Biochemist: The target is a winged helix-turn-helix domain-containing protein from a Deltaproteobacteria bacterium.

Target sequence: MNLKRAILLEYRRVHDASPAAPYLHARDGLAARLGVAYEALAAHVKELEQGRFLHWKAQDLYKLSPRGLRVTADPTELEREFPEE

Starting antibody Fv: VH: EVQLVQSGAEVKKPGSSVKVSCKASGGSLRNYADSWVRQAPGQGLEWMGVIISHGGSTNYAQKFQGRVTITADESTSTAYMELSSLRSEDTAVYYCARIDLDYDSNSAFDYWGQGTLVTVSS VL: NFMLTQPHSVSESPGKTVTISCTRSSGKIRPKSLQWYQQRPGSAPTTVIYDGSKRASGVPDRFSGSIDSSSNSASLTISGLKTEDEADYYCQSYDDDVYVDVFGGGTKLTVL

The predicted pose of the binder on its target:
């Protein structure tokens, strides 16, 4: 499993379900949705934020950035940047 | 424009509790992070904790863990900070400060209440 | 757990330039989580700089912020210093290891 891909797709689901409040707690919310302990996700979340795919807002809340929205909306770009396996 | 209006000054005895309110008006009232920050006389700013409107989660500074409780009533747009087992060292101005999560601004405290002086004396 | 260290005080004459430092004690400084606040006596703090270098609305362009990754520090620079700039200045960042916000100790700026 490409964890960065999985993370971005979960934030895409949150964005699509609630465009007015597209935030998700990374430590509890994201970890629970993926069934993975946050310790395994933490470095990937930070790297995605540094790469400007996620915007950090406060505490452990993130949302997709414009770059994150573009890459998760385009299957070809998503596969190029974050291939399955 | 968001305005944060806090409850009035209080004088408390050691060992008691205080509950300070912070009522928000204007702007977005649904997606925010409200922190409480105190400042003892002549001292710096000290972050106490936060409540996040999305999910209602809280986090507290270790120094206050077990003594502080931050809550919110979304129906009245009011956050509360309760500090228990008060000591003279808790004499300070207590501020509420808000990050508005609806805007594409970053994690700065965009809005501050006017402050509430809490004096703890015997 | 990190601390943000600021000089206790700085002073400079009107028209000159002053720089206030903010050094993070452990872990890498995060520009997107680095803010500066101004607090005048008797008033609540107000945001001056966010995201390490962006000015808040209404803040004059003589205020600037920067990050030096090699020294793990941030700087607030005020050029063309005016007497109304006399205030306390705080840096602030988020500690994602313990989920708390951290303020620097504050710097008293005196304009002489």

Structural biologist: All the structures and binding outcomes we discuss are computed predictions, not measurements.

Biochemist: Numbering each chain sequentially, the first step is heavy-chain p.Tyr103Trp + light-chain p.Arg30His. Does it weaken the interaction?

Structural biologist: Yes, the predicted interaction weakens. Heavy-chain Tyr103 makes a backbone hydrogen bond to target Lys57, and light-chain Arg30 grazes target Trp56. The variant cannot be placed reliably, so the cause is unclear. The starting design remains the parent, our best so far.

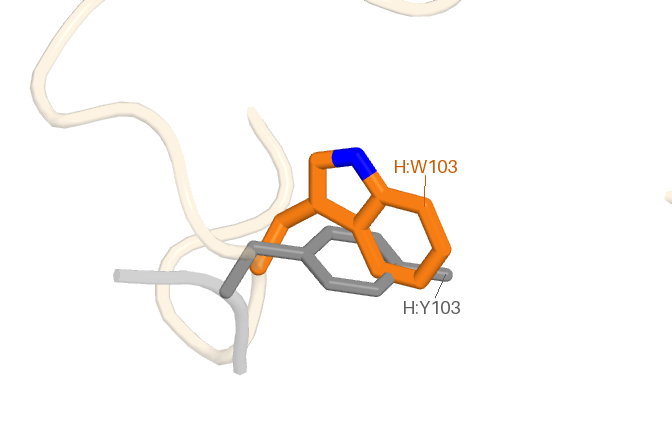
Heavy-chain p.Tyr103Trp, with the old side chain gray and the new one orange; target residues, blue in close-ups, are too distant to appear here. Here and below, any dashes link polar atoms that lie close in one sampled model; only those that persist from model to model count as bonds in the text.

Biochemist: With heavy-chain p.Gly55Leu, does the binder hold on any differently?

Structural biologist: Yes, it is predicted to hold on better. Glycine at this CDR-H2 position has no steady contact, whereas leucine brushes target His25 and Leu61. Heavy-chain Ser57 gains packing against target His25, though heavy-chain Ile52 leaves target Gln59. Leucine may add nonpolar cover or steady the loop. This becomes the parent.

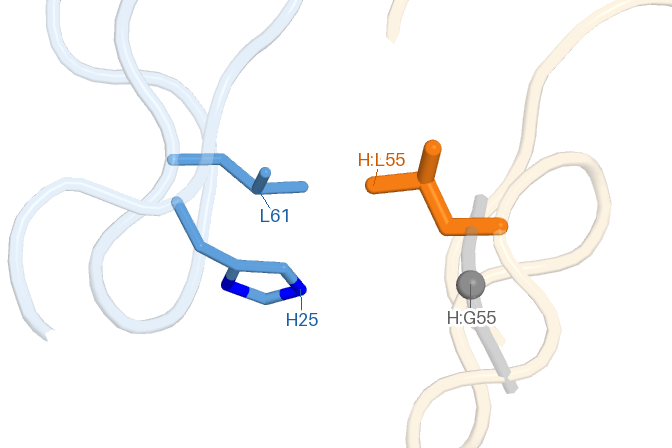
Heavy-chain p.Gly55Leu with target His25 and Leu61.

Biochemist: Is complex formation favoured or disfavoured by heavy-chain p.His54Tyr?

Structural biologist: Disfavoured, in the prediction. The CDR-H2 histidine rests against target Ala21 and Tyr23. Tyrosine keeps the Ala21 contact and hydrogen-bonds to target Ser18, but gives up the Tyr23 packing, apparently a poor trade.

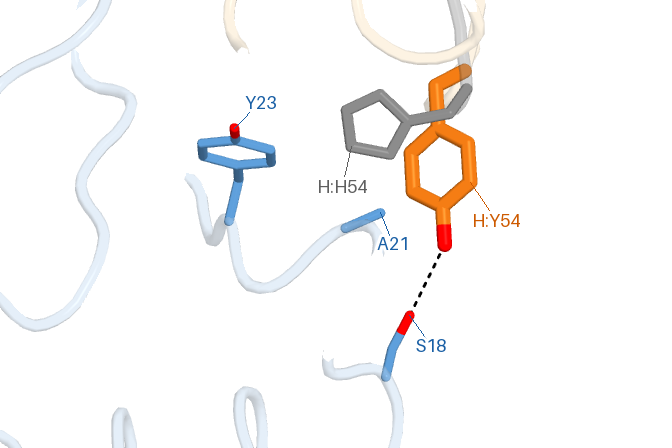
Heavy-chain p.His54Tyr with target Ser18, Ala21 and Tyr23.

Biochemist: Is the binder worse than the parent after light-chain p.Tyr94Leu + p.Asp96Phe?

Structural biologist: No, predicted binding is about the same. In CDR-L3, leucine preserves tyrosine's packing against target Trp56 and Gln59, while phenylalanine exchanges a salt bridge to target Lys46 for contact with Trp56. Light-chain Tyr99 gains hydrogen bonds to target Tyr38 and Gln59 but loses its bond to Arg27. Gains and losses may cancel, and the parent stays.

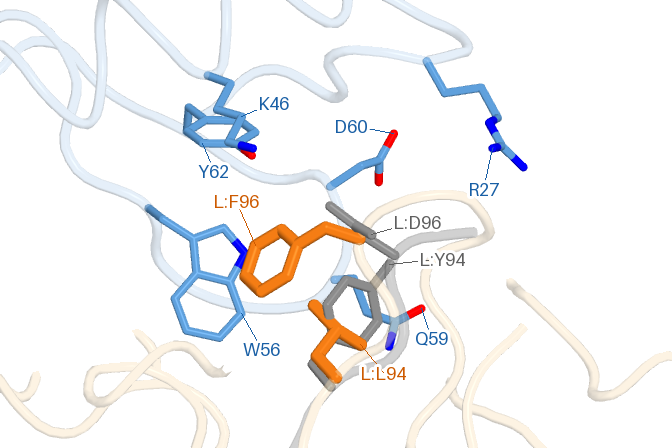
Light-chain p.Tyr94Leu + p.Asp96Phe with target Arg27, Lys46, Trp56, Gln59, Asp60 and Tyr62.

Biochemist: Does heavy-chain p.Ser57Gln + light-chain p.Tyr94His weaken the interaction?

Structural biologist: Yes, the computed interaction is much weaker. The parent's serine hydrogen-bonds to target His25, and its tyrosine lies against target Trp56 and Gln59. Glutamine may be too long or histidine too polar, but no dependable structure emerges to settle that.

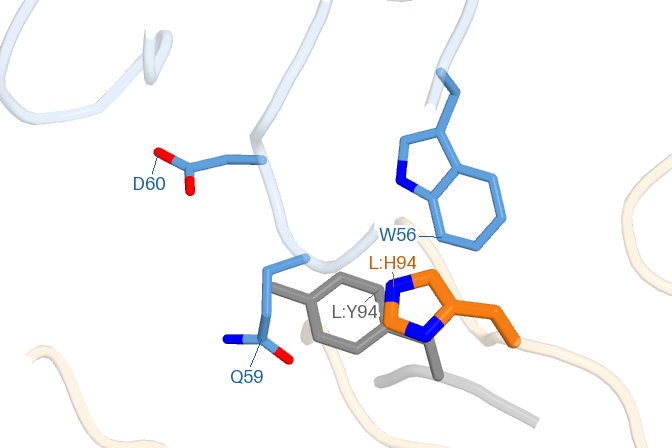
Light-chain p.Tyr94His with target Trp56, Gln59 and Asp60.

Biochemist: Does heavy-chain p.Leu101Tyr change the binder's hold?

Structural biologist: Yes, its predicted hold falls sharply. This CDR-H3 leucine nestles against target Tyr23 and makes backbone hydrogen bonds to Tyr23 and Lys57. The variant's placement is uncertain, but a bulkier ring could disturb that close approach.

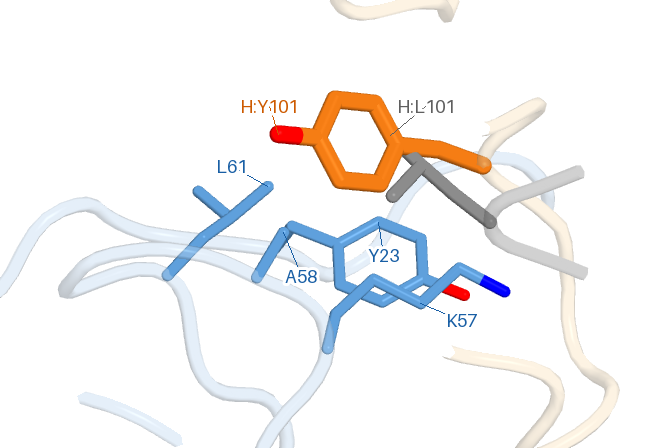
Heavy-chain p.Leu101Tyr with target Tyr23, Lys57, Ala58 and Leu61.

Biochemist: Does heavy-chain p.His54Gly + p.Leu55Tyr favour or disfavour the complex?

Structural biologist: It is predicted to disfavour it strongly. Glycine removes the ring that meets target Ala21 and Tyr23, while tyrosine adds bulk near target His25 and Leu61. Either could hurt, and the new contacts are unresolved.

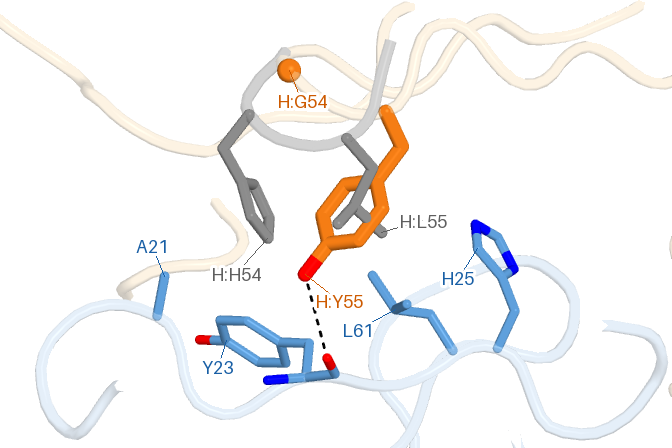
Heavy-chain p.His54Gly + p.Leu55Tyr with target Ala21, Tyr23, His25 and Leu61.

Biochemist: Does heavy-chain p.Leu101Val + light-chain p.Tyr99His make a worse binder than the parent?

Structural biologist: Yes, predicted binding is far worse, with no trustworthy arrangement of the complex. Valine may fall short of target Tyr23, which leucine reaches. Histidine may not reproduce the CDR-L3 tyrosine's packing and hydrogen bond with target Arg27.

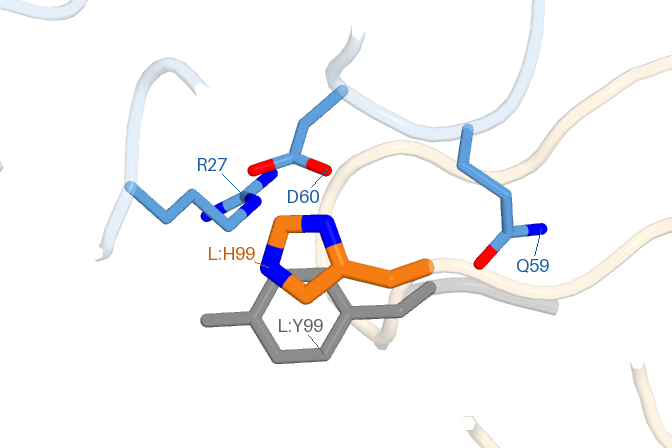
Light-chain p.Tyr99His laid onto the parent's pose, with target Arg27, Gln59 and Asp60.

Biochemist: Is the interaction weakened by heavy-chain p.Val50His + light-chain p.Tyr94Thr?

Structural biologist: Yes, severely, according to the prediction. Both original residues press against target Gln59, and the tyrosine also meets target Trp56. Enlarging one and shrinking the other may spoil that fit, though the variant's geometry is uncertain.

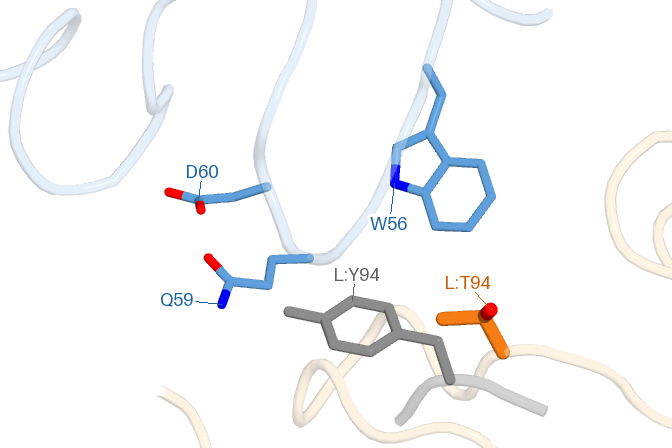
Light-chain p.Tyr94Thr with target Trp56, Gln59 and Asp60.

Biochemist: With heavy-chain p.Val50Thr alone, is the hold any different?

Structural biologist: Yes, the modelled hold is far poorer. Threonine is about valine's size but puts a hydroxyl in place of a methyl beside target Gln59. This CDR-H2 position may need to stay nonpolar, although there is no reliable structure to confirm it.

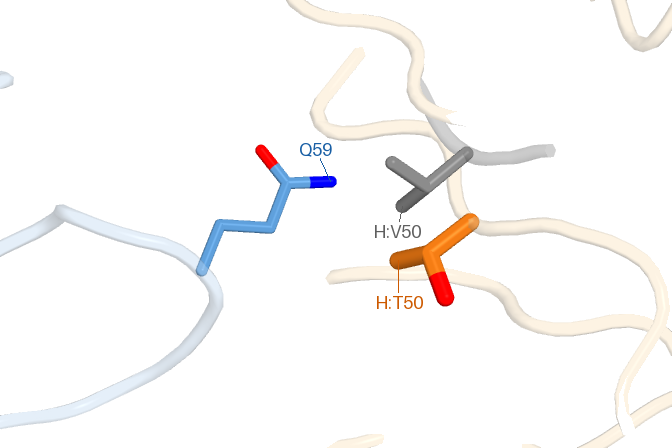
Heavy-chain p.Val50Thr with target Gln59.

Biochemist: Is complex formation favoured or disfavoured by light-chain p.Tyr94Gly + p.Asp101Gly?

Structural biologist: Heavily disfavoured, as computed. The swaps remove tyrosine's packing against target Trp56 and Gln59 and aspartate's glancing contact with Gln59. Glycines might also loosen CDR-L3, but where the variant sits is unclear.

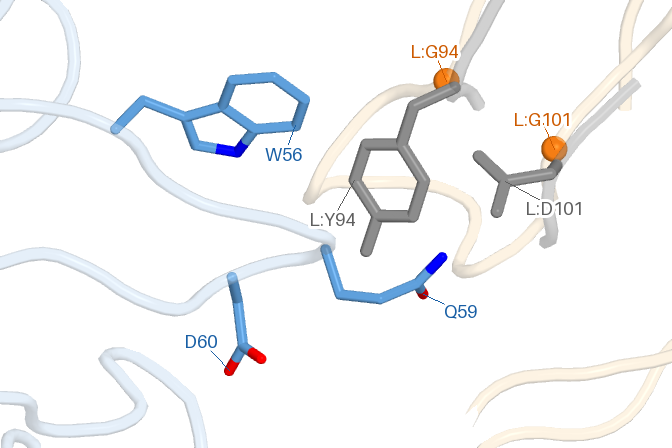
Light-chain p.Tyr94Gly + p.Asp101Gly with target Trp56, Gln59 and Asp60.

Biochemist: Is the binder worse than the parent after heavy-chain p.His54Phe + p.Tyr103Leu?

Structural biologist: No, it is predicted to bind far better. Phenylalanine keeps the packing against target Ala21 and Tyr23, and leucine keeps the backbone bond to target Lys57. Heavy-chain Leu55 now settles against target Leu61, and heavy-chain Ile99 against target Ala58. Light-chain Lys32 gains a salt bridge to target Glu49, while light-chain Tyr99 loses its bond to target Arg27. A less polar ring may suit the patch, but neither swap can be credited alone. Both enter the new parent.

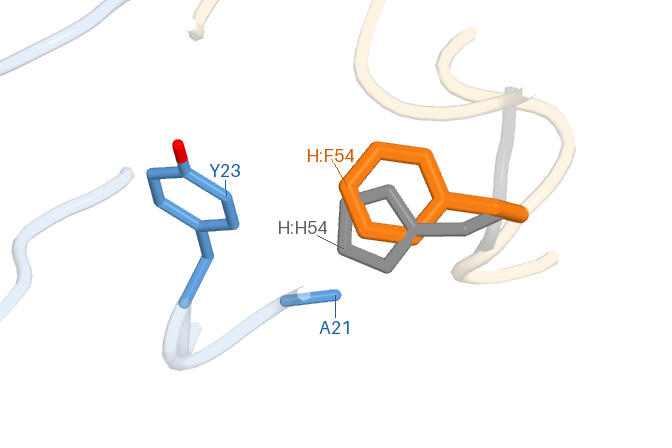
Heavy-chain p.His54Phe with target Ala21 and Tyr23.

Biochemist: Does heavy-chain p.Ile52Pro + light-chain p.Ser33Asp weaken the interaction?

Structural biologist: Yes, the predicted weakening is large. Isoleucine leans on target Leu61, and serine on target Trp56. Proline may distort CDR-H2, or aspartate may be repelled by target Glu49, but the new contacts cannot be established.

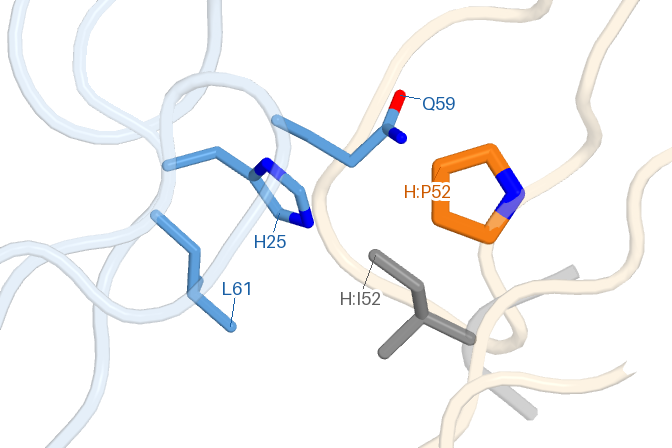
Heavy-chain p.Ile52Pro with target His25, Gln59 and Leu61.

Biochemist: With heavy-chain p.Phe54Tyr + p.Asp102Val, does the binder hold on any differently?

Structural biologist: Yes, the predicted hold is much poorer. Tyrosine only skims target Ala21 and Tyr23, where phenylalanine packs. Valine loses aspartate's hydrogen bond to target Tyr23 and merely grazes target Ala20, whose backbone bond with heavy-chain Asn31 also goes. As with the earlier tyrosine here, the hydroxyl may fit badly, though valine could share the blame.

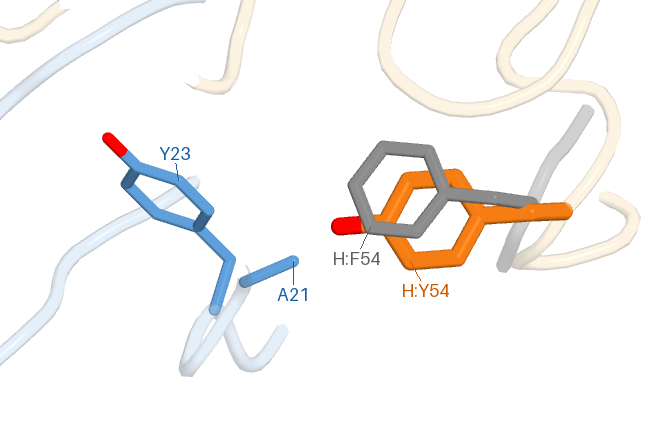
Heavy-chain p.Phe54Tyr with target Ala21 and Tyr23.

Biochemist: Does light-chain p.Ser33Arg + p.Tyr99Asn favour or disfavour the complex?

Structural biologist: The prediction says it favours it. The CDR-L1 arginine retains serine's contact with target Trp56, adding a salt bridge to target Glu49 and a hydrogen bond to target Tyr62. Asparagine still lies against target Arg27. Light-chain Arg30 replaces light-chain Lys32 at target Glu49, and light-chain Tyr94 gains a bond to the backbone of target Asp60. Arginine's reach and charge plausibly help, though its effect is not isolated. This becomes the parent.

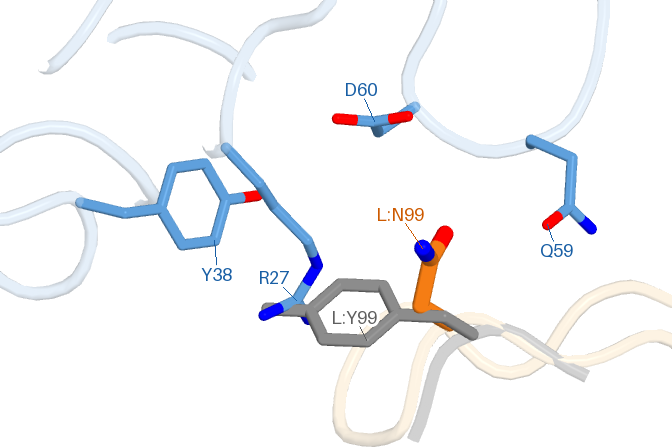
Light-chain p.Tyr99Asn with target Arg27, Tyr38, Gln59 and Asp60.

Biochemist: Is the binder worse after heavy-chain p.Asp104Asn + light-chain p.Asp96Glu?

Structural biologist: No, expected binding is about the same. The heavy-chain position goes from no steady contact to brushing target Lys57, and glutamate preserves the backbone hydrogen bond to target Arg27. The parent stays.

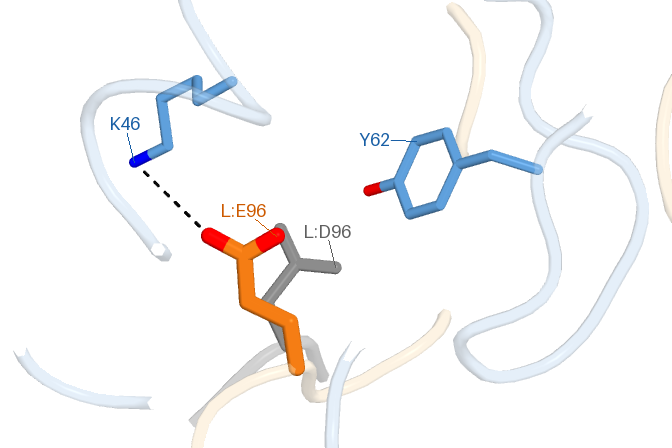
Light-chain p.Asp96Glu with target Lys46 and Tyr62.

Biochemist: Does light-chain p.Asp96Ser weaken the interaction?

Structural biologist: No, the predicted interaction is essentially unaffected. Serine also keeps the backbone bond to target Arg27, suggesting the side chain matters little. The swap is not carried forward.

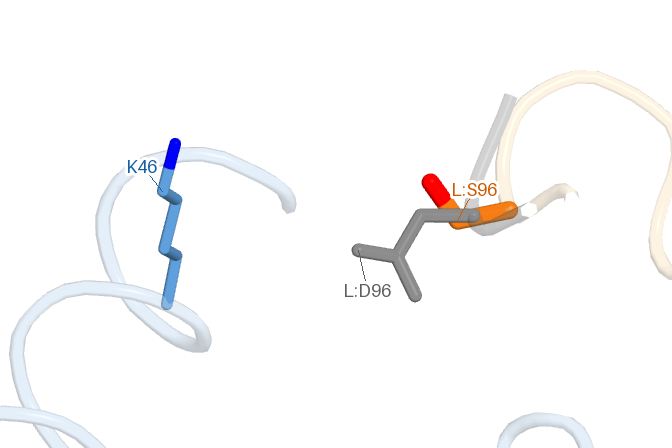
Light-chain p.Asp96Ser with target Lys46.

Biochemist: Which design ranks best overall?

Structural biologist: The one carrying heavy-chain p.His54Phe + p.Gly55Leu + p.Tyr103Leu and light-chain p.Ser33Arg + p.Tyr99Asn. It is predicted to bind far better than the start, with a confidently modelled interface.

Its sequence: VH: EVQLVQSGAEVKKPGSSVKVSCKASGGSLRNYADSWVRQAPGQGLEWMGVIISFLGSTNYAQKFQGRVTITADESTSTAYMELSSLRSEDTAVYYCARIDLDLDSNSAFDYWGQGTLVTVSS VL: NFMLTQPHSVSESPGKTVTISCTRSSGKIRPKRLQWYQQRPGSAPTTVIYDGSKRASGVPDRFSGSIDSSSNSASLTISGLKTEDEADYYCQSYDDDVNVDVFGGGTKLTVL

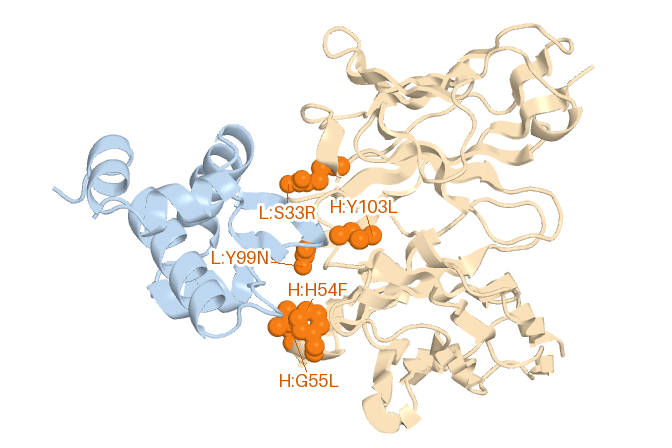
The final complex, with the target pale blue, the binder pale orange and side chains that differ from the start as orange spheres.

Biochemist: What does this target want from a binder?

Structural biologist: The predictions favour nonpolar heavy-chain side chains: Val50 against target Gln59, Ile52 and Leu55 against target Leu61, Phe54 against target Ala21 and Tyr23, and Leu101 against target Tyr23 and Lys57. Around them, polar heavy-chain Ser57 and Asp102 hydrogen-bond to target His25 and Tyr23, respectively.

They also favour a sizeable packing residue, tyrosine or perhaps leucine, at light-chain position 94 against target Trp56 and Gln59, and probably a long, positive one at light-chain position 33 for target Glu49. Light-chain position 96 is tolerant. Single swaps argue against tyrosine at heavy-chain positions 54 and 101 and threonine at 50. Paired swaps warn, less conclusively, against small or more polar residues at light-chain position 94 and proline at heavy-chain position 52.